The target is a DUF4214 domain-containing protein from Klebsiella, possibly a single domain of it: MRYDIKEKYLKIHLIKTTYKTLLGRPADSDGLKNYLNAIANKSLAESAELLNSSLMHSDEFIAFTKSRMSSDKFSYTPQALRKVRTSS

The starting binder is an antibody Fv, its heavy and light chains each numbered sequentially: VH: QVHLEESGGGLVKPGGSLRLSCVASGFTFDDYSMSWIRQAPGKGLEWLSYITGILGLISNADSMKGRFTISRDNARSSLYLQVHSLRVEDTAVYYCARRLPGGPGDPTPFQHWGQGTLVTVSS VL: QSALTQPPSASGTPGQRVTISCSGSSSNSGIFAFHWYQQLPGTAPKLLIYSNSKRPSGVPDRFSGSRSGTSASLAISGLRSEDEADYYCAAFYLDKRQWVFGTGTKVTVL

A model of the two together, with the target as the first chain:
């Protein structure tokens, strides 16, 4: 059905975007397949919440965040106000 | 080599408390989520809780019902389970476990297990 | 709460193929992947299959796993006496962020 195909496409895009946003990389094929199976019967809103929560609890997200915190520490200067680096 | 060693088990009366410990070596401890899993004598495996690495995000099984608290001390490479209001049905071997170093982003399964520490709850 | 049901026992003679089912309830969704553990008597569980069908280094290829929807299957081909053990499936449920182990299957080699 057209809605089912369109919704699946949107879920694939959602998975890929969430990987890039939270992990800084494309989704691998196994991650894409397994997440798509796990969200098959969820709304897009529910799927976004589940994906973000799951990836934020992953060991990779922890390692990625740890690396960014170290980089931010070394680039910080006392005279500069903390600026939000725009990525949006 | 990855090594996990649990301790702090023993005989406790109902209503008592214990603090279980797991000392880790052979890997960068704060990079990994850690879990507690128990097994009552002659019974199956029951996952209790995990705590993520440096951010310390926690998830618990429903069976914990606020009686058990997971924590970690990354400076000491140690995982803890504080158990309160112990009941006879809490009698089990308690394992700590580390997940498979993963396909990044996935909830990977438990690959490395300690030998367990026995908690016996009896009057 | 979520449950993963396995047959309590399975048996075969040496050289046979034994399969073990692992069933989530039909209302279950959000299962990321299925994994399998072998537990020899008096030992901690050993990871046998992960991500539905992958084998860790050192696990013989006579162990295989598969998934269909909310169910999974472990197959042991060329059954050997050292395969006599308890076997557990496991899954992670995304919406509750919880791990669940199956009820366990005792495999006996006749």
């Amino acid at each position: 059905m057209r809605y089912d195909i369109k919704e699946k496409y949107l879920k694939i895009h959602l998975i890929k975007t969430t990987y890039k946003t939270l992990l800084g990389r494309p989704a691998d094929s196994d991650g894409l397949k397994n997440y798509l199976n796990a969200i098959a019967n969820k709304s897009l809103a529910e799927s976004a919440e589940l994906l973000n929560s799951s990836l934020m609890h992953s060991d990779e997200f922890i390692a990625f965040t740890k690396s960014r915190m170290s980089s931010d520490k070394f680039s910080y200067t006392p005279q500069a106000l903390r600026k939000v680096r725009t990525s949006s | 080599q990855v090594h996990l060693e649990e301790s702090g088990g023993g005989l406790v009366k109902p209503g008592g408390s214990l603090r279980l410990s797991c000392v880790a070596s052979g890997f960068t401890f704060d990079d990994y989520s850690m879990s507690w899993i128990r097994q009552a004598p002659g019974k199956g495996l029951e996952w209790l809780s995990y705590i993520t690495g440096i951010l310390g995000l926690i998830s618990n099984a429903d069976s914990m019902k606020g009686r058990f608290t997971i924590s970690r001390d990354n400076a000491r490479s140690s995982l803890y389970l504080q158990v309160h209001s112990l009941r006879v049905e809490d009698t089990a071997v308690y394992y700590c476990a580390r997940r498979l170093p993963g396909g990044p982003g996935d909830p990977t399964p438990f690959q490395h297990w300690g030998q367990g520490t026995l908690v016996t709850v009896s009057s | 709460q979520s449950a993963l049901t396995q047959p309590p026992s399975a048996s075969g003679t040496p050289g046979q193929r034994v399969t073990i089912s692992c069933s989530g309830s039909s209302s279950n969704s959000g299962i990321f992947a299925f994994h399998w553990y072998q537990q020899l008597p008096g030992t901690a569980p050993k990871l046998l299959i992960y991500s539905n069908s992958k084998r860790p280094s050192g696990v013989p290829d006579r162990f295989s796993g598969s998934r269909s929807g909310t169910s999974a299957s472990l197959a042991i081909s060329g059954l050997r006496s050292e395969d006599e053990a308890d076997y557990y499936c496991a899954a992670f449920y995304l919406d509750k962020r919880q791990w669940v182990f199956g009820t366990g299957t005792k495999v006996t080699v006749l």

Every structure and outcome here is a computed prediction, and none rests on a binding measurement.

## Heavy P104G and G105L

What happens when heavy P104G and G105L change neighbouring positions in CDR-H3? The candidate performs about the same in silico, so the starting design remains the current lead.

Both original residues only skim the surface around target Y19, R25 and E60. Heavy G104 now makes a backbone hydrogen bond to target Y19, and heavy L105 rests against target D30, but these new contacts bring no net benefit.

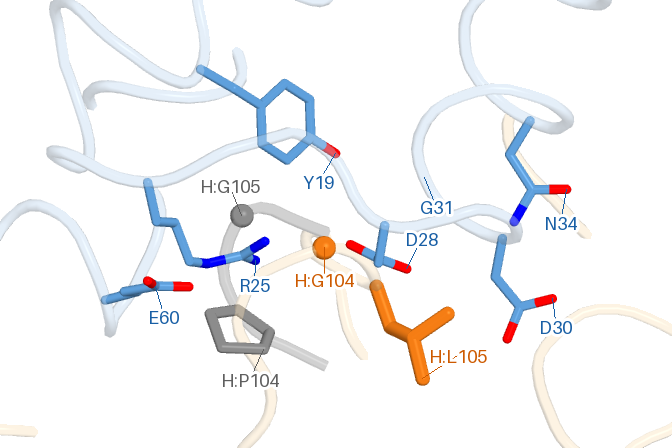
Heavy P104G and G105L near target Y19, R25, D30 and E60, with old side chains gray, new ones orange and target residues blue. Throughout, dashed lines are the polar contacts of just the one model drawn; the description keeps to bonds found in a majority of the models.

## Heavy L57Y and G105L

Does heavy G105L fare differently alongside heavy L57Y in CDR-H2? The predicted effect is again neutral, and neither mutation is kept.

The tyrosine lies against target H57 as the leucine did, and heavy L105 again meets target D30. Elsewhere, heavy R99 gains contact with target D59, while heavy D30 loses its salt bridge to target K66 and heavy Y50 its hydrogen bond to target H57. Gains and losses may cancel.

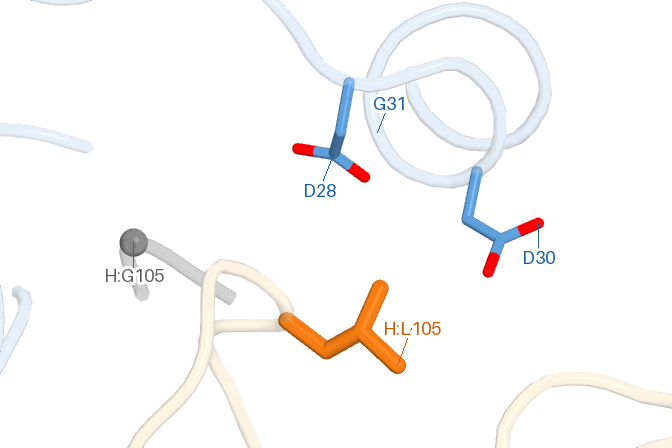
Heavy G105L beside target D28, D30 and G31, with the old binder laid onto the new pose.

## Heavy S33H

How does the larger side chain of heavy S33H fit into CDR-H1? The modelled interaction is essentially unchanged, and serine stays.

Serine hydrogen-bonds to target D59 through both backbone and side chain. Histidine keeps only the side-chain bond, and heavy Y50 loses its bond to target H57. Neither lost bond appears essential here.

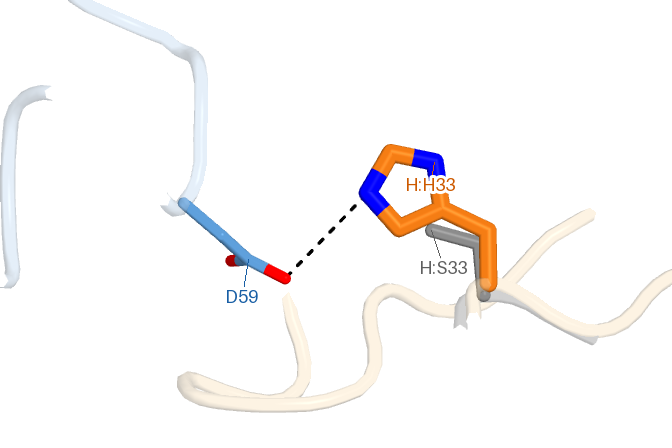
Heavy S33H beside target D59, with the old binder overlaid on the new pose.

## Light A33G and R97A

What follows from trimming side chains with light A33G in CDR-L1 and light R97A in CDR-L3? This candidate underperforms in silico and is dropped.

In the current lead, light A33 only grazes target N34, whereas light R97 hydrogen-bonds to target S53 and H57 and lies against the histidine. Losing the arginine is the likelier cause, but the candidate cannot be placed reliably on the target, so its contacts are unknown.

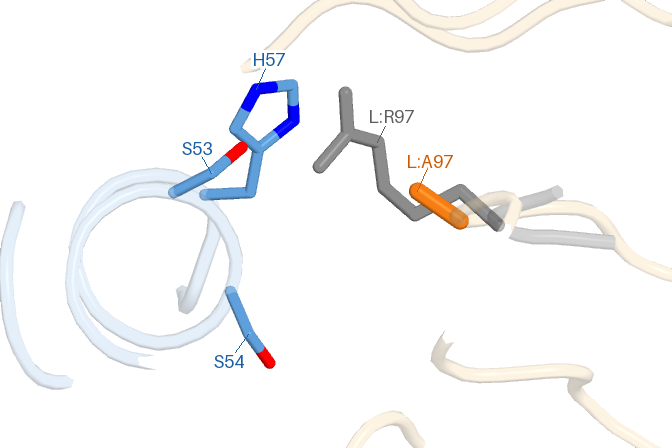
Light R97A with target S53, S54 and H57.

## Heavy T28W and G105S

What do heavy T28W in CDR-H1 and heavy G105S in CDR-H3 do together? They leave the prediction about level and are not carried forward.

Heavy T28 barely reaches target K66, while the tryptophan settles against target P78. Heavy S105 offers a hydroxyl that glycine lacks and hydrogen-bonds to target Y19. Such a bond replaces bonds to water, which may explain why it adds so little.

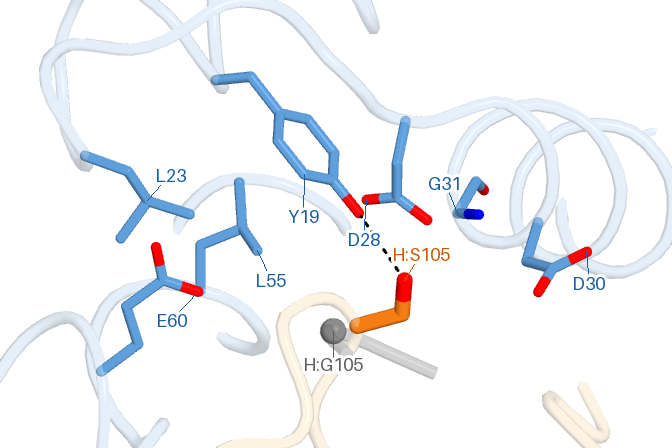
Heavy G105S among target Y19, L23, D28, L55 and E60.

## Heavy D31S and light S29N

How does the design respond to heavy D31S in CDR-H1 and light S29N in CDR-L1? Its modelled interaction holds steady, and the current lead stays.

Heavy S31 gives up the aspartate's salt bridge to target K66 and only brushes target D59. Light position 29, previously at the fringe of target A38 and K42, now touches and hydrogen-bonds to target N41. Either the trade is even or neither contact matters much.

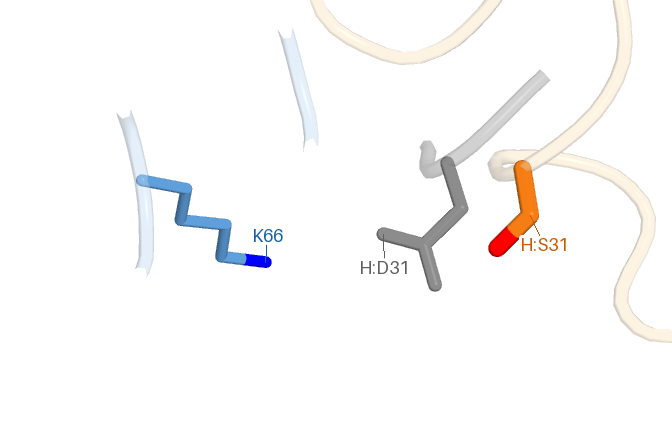
Heavy D31S beside target K66.

## Heavy S33N and I54T

What is the effect of heavy S33N in CDR-H1 with heavy I54T in CDR-H2? The candidate ties with the current lead in silico and is set aside.

Heavy N33 keeps the backbone bond to target D59 but swaps the side-chain bond for one to the backbone of target H57. The smaller, more polar heavy T54 loses isoleucine's close fit against target K66. One change may offset the other.

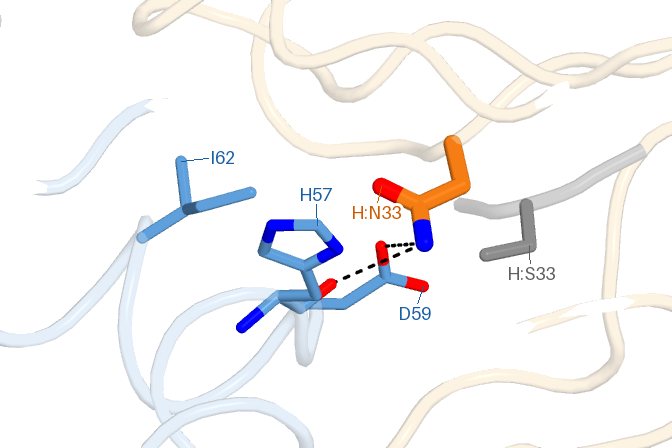
Heavy S33N with target H57, D59 and I62.

## Heavy D106P

What happens when heavy D106P replaces a charge in CDR-H3 with a ring? The modelled interaction gets much stronger, and this candidate becomes the current lead.

The aspartate made only glancing contact with target Y35 and S58. Proline nestles against target L55 and S58, and its backbone hydrogen-bonds to target Y35. Light L94 also shifts from target A38 to L50. As the sole mutation, heavy D106P earns the credit. It probably removes a poorly partnered charge from a partly hydrophobic site, and it may also stiffen the loop in a useful shape.

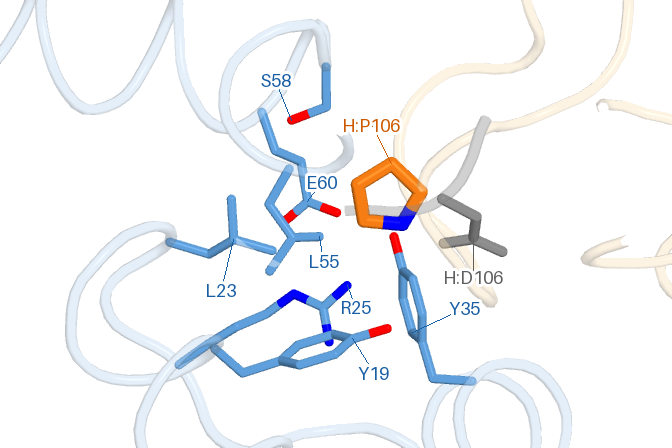
Heavy D106P among target Y19, Y35, L55 and S58.

## Heavy Y32F and P104K

Where do heavy Y32F in CDR-H1 and heavy P104K in CDR-H3 take the design? The predicted effect is positive, and both join the current lead.

The contacts do not explain why. Heavy position 32 barely meets target D59 with or without its hydroxyl. Heavy K104 gives up proline's contact with target D30 to hover near target R25, D28 and E60, and light N52 loses its hydrogen bond to target N34. Neither mutation can be credited alone.

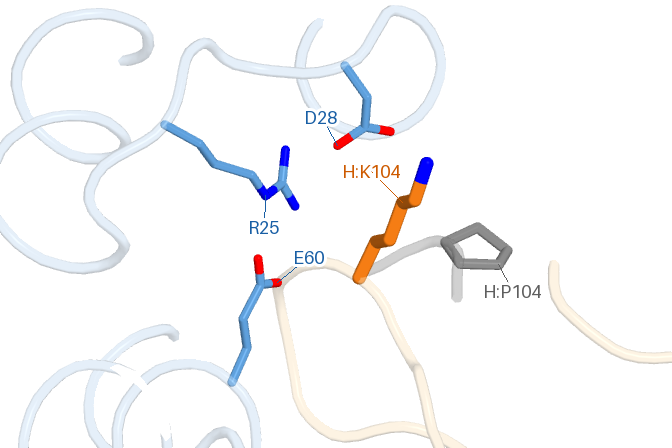
Heavy P104K near target R25, D28 and E60, with the old binder laid onto the new pose.

## Light K54M and L94Q

How do light K54M in CDR-L2 and light L94Q in CDR-L3 play out? The candidate underperforms by a wide margin in silico and is discarded.

Methionine cannot keep the lysine's salt bridge to target D30 and finds no lasting partner. Glutamine retains leucine's contacts with target Y35, L50 and S54, and adds hydrogen bonds to Y35 and S54. The lost salt bridge is a plausible cause, though burying a polar amide beside target L50 could also be costly.

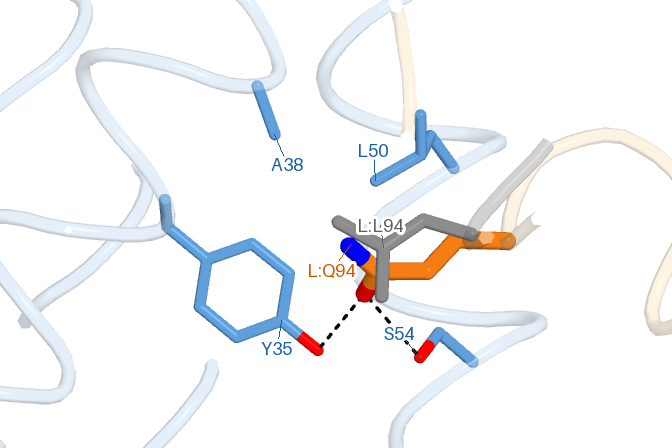
Light L94Q with target Y35, A38, L50 and S54.

## Heavy P106D and light N52R

What if heavy P106D restores the aspartate while light N52R adds a charge to CDR-L2? The predicted effect is strongly negative, so the current lead stands.

Proline's fit against target Y35 and L55 gives way to faint contacts, and heavy R99 loses its bonds to target H57 and D59. Light N52 only skirted target N34, but the arginine puts a positive charge near target K33. The result agrees with the earlier benefit of proline, although repulsion may share the blame.

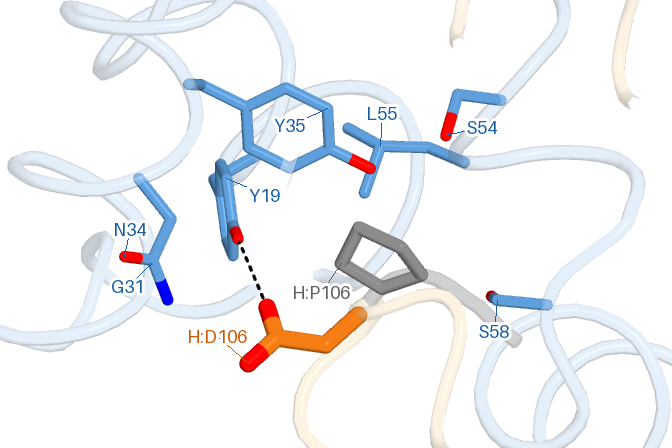
Heavy P106D among target Y19, N34, Y35, L55 and S58.

## Heavy K104I and light F32L

Does it matter if heavy K104I in CDR-H3 and light F32L in CDR-L1 install aliphatic side chains? The prediction hardly moves, and neither is adopted.

Isoleucine sits as loosely near target R25, D28 and E60 as lysine did, suggesting that the charge is not essential. Light L32 keeps contact with target Y35 but loses the ring's reach to target G31 and N34.

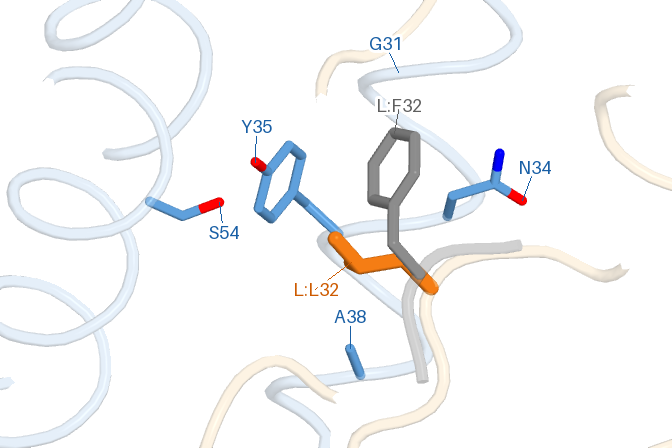
Light F32L beside target G31, N34 and Y35.

## Heavy Y50L and G105M

What comes of pairing heavy Y50L in CDR-H2 with heavy G105M in CDR-H3? The modelled interaction gets far weaker, and both are rejected.

Heavy Y50 lay against target H57 and hydrogen-bonded to it, whereas leucine makes no stable contact. Heavy M105 loses glycine's backbone bond to target E60 and only brushes target R25, D28 and N34. Earlier candidates tolerated leucine or serine at heavy 105, and also loss of the tyrosine's hydrogen bond. That casts suspicion on the missing aromatic ring, although CDR-H3 has since changed and may now need its glycine.

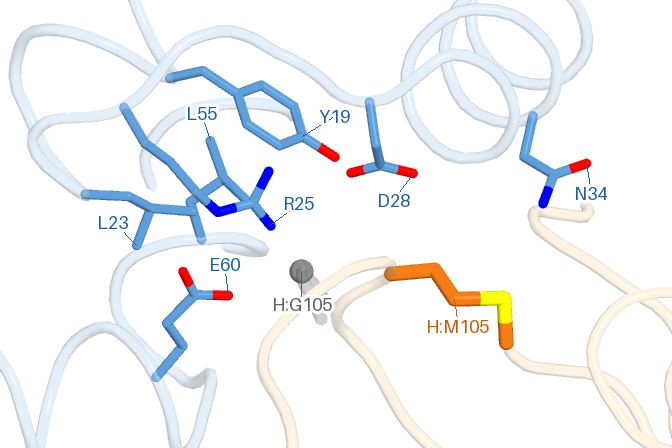
Heavy G105M near target R25, D28, N34 and E60.

## Heavy D30A and light S29G

How much changes with heavy D30A in CDR-H1 and light S29G in CDR-L1? The predicted effect is negligible, and the current lead is retained.

Alanine forfeits the salt bridge to target K66, and glycine loses serine's slight contact with target N37 and A38. This salt bridge seems dispensable, perhaps because heavy D31 can pair with the same lysine.

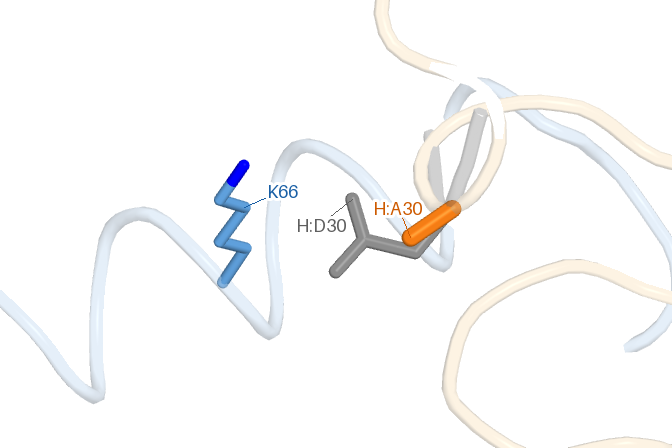
Heavy D30A beside target K66.

## Heavy R99L and light S29N

What results from heavy R99L in CDR-H3 together with light S29N in CDR-L1? The candidate underperforms badly in silico and is not kept.

Heavy R99 hydrogen-bonded to the backbone of target H57 and formed a salt bridge with target D59. Leucine's side chain can do neither, and heavy Y50 also loses hold of target H57. Light N29 finds no steady partner this time. Since light S29N appeared earlier in a neutral pair, the missing arginine is the more probable cause.

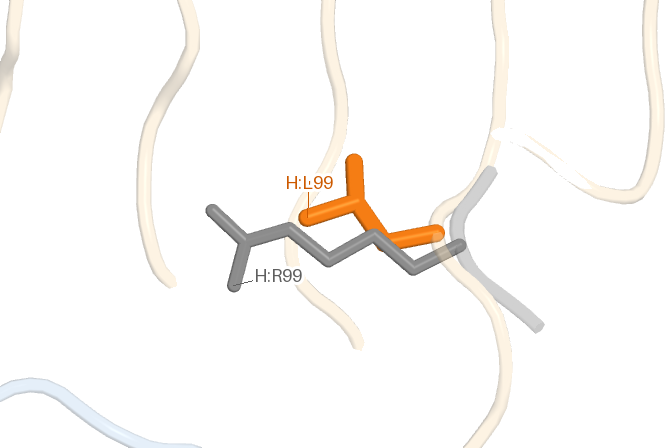
Heavy R99L with the old binder laid onto the new pose, and no target residue close enough to draw.

## Heavy I54L and P107S

How do heavy I54L in CDR-H2 and heavy P107S in CDR-H3 compare with the current lead? The candidate outperforms it in silico and takes its place.

Isoleucine leaned on target K66, while leucine spreads across target I62, K66 and M69. Serine gives up proline's contacts with target H57 and S58. Meanwhile, heavy P106 reaches target S54, light D95 gains a salt bridge to target K42, and heavy R99 loses its own to target D59. Leucine's branching may suit this helix face better, but a more flexible CDR-H3 could also contribute.

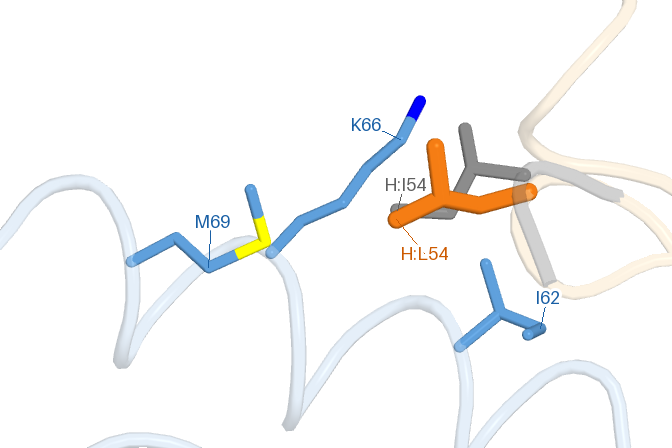
Heavy I54L with target I62, K66 and M69.

## Heavy T52I and light R97A

What happens when heavy T52I in CDR-H2 accompanies light R97A in CDR-L3? The modelled interaction weakens, and the mutations are left behind.

Heavy I52 keeps threonine's contact with target H57 and adds target I62, though heavy L55 slips off target F61. Light A97 barely reaches target H57, losing the arginine's hydrogen bond to target S53 and its fit along target S53, S54 and H57. Both candidates carrying light R97A underperform, which implicates it without isolating it.

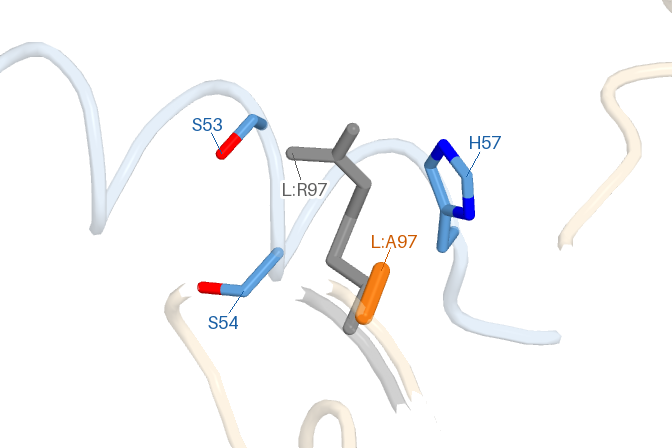
Light R97A next to target S53, S54 and H57.

## The resulting design

The best design overall carries heavy Y32F, I54L, P104K, D106P and P107S, with the light chain unchanged. It far outperforms the starting design in silico, and its interface is predicted with confidence.

Its sequence is: VH: QVHLEESGGGLVKPGGSLRLSCVASGFTFDDFSMSWIRQAPGKGLEWLSYITGLLGLISNADSMKGRFTISRDNARSSLYLQVHSLRVEDTAVYYCARRLPGGKGPSTPFQHWGQGTLVTVSS VL: QSALTQPPSASGTPGQRVTISCSGSSSNSGIFAFHWYQQLPGTAPKLLIYSNSKRPSGVPDRFSGSRSGTSASLAISGLRSEDEADYYCAAFYLDKRQWVFGTGTKVTVL

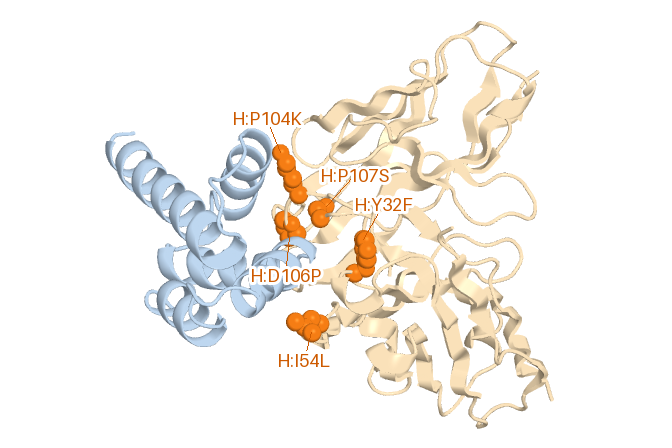
The whole final complex, with the target pale blue, the binder pale orange and side chains that differ from the start as orange spheres.

## What this target wants

The predictions most clearly favor proline over aspartate at heavy 106, facing target Y35 and the helix around target S54 and L55. They also favor hydrophobic side chains along target F61, I62 and M69, supplied by leucines at heavy 54 and 55, although heavy I54L is tested only together with heavy P107S.

Around target H57, the favored arrangement has an aromatic ring at heavy 50, an arginine at heavy 99 bonding to the target backbone, and another at light 97 reaching target S53. The predictions also support keeping a positive charge at light 54 opposite target D30, and a nonpolar side chain at light 94 against target Y35 and L50. These preferences are inferred from paired mutations. Heavy 30, 31, 33, 57 and 104 and light 29 and 32 appear more forgiving.

The changes to avoid, by these predictions, are an acid at heavy 106, removal of the ring or arginines surrounding target H57, and possibly a positive charge at light 52 near target K33. Extra hydrogen bonds alone do not reliably strengthen the modelled interaction.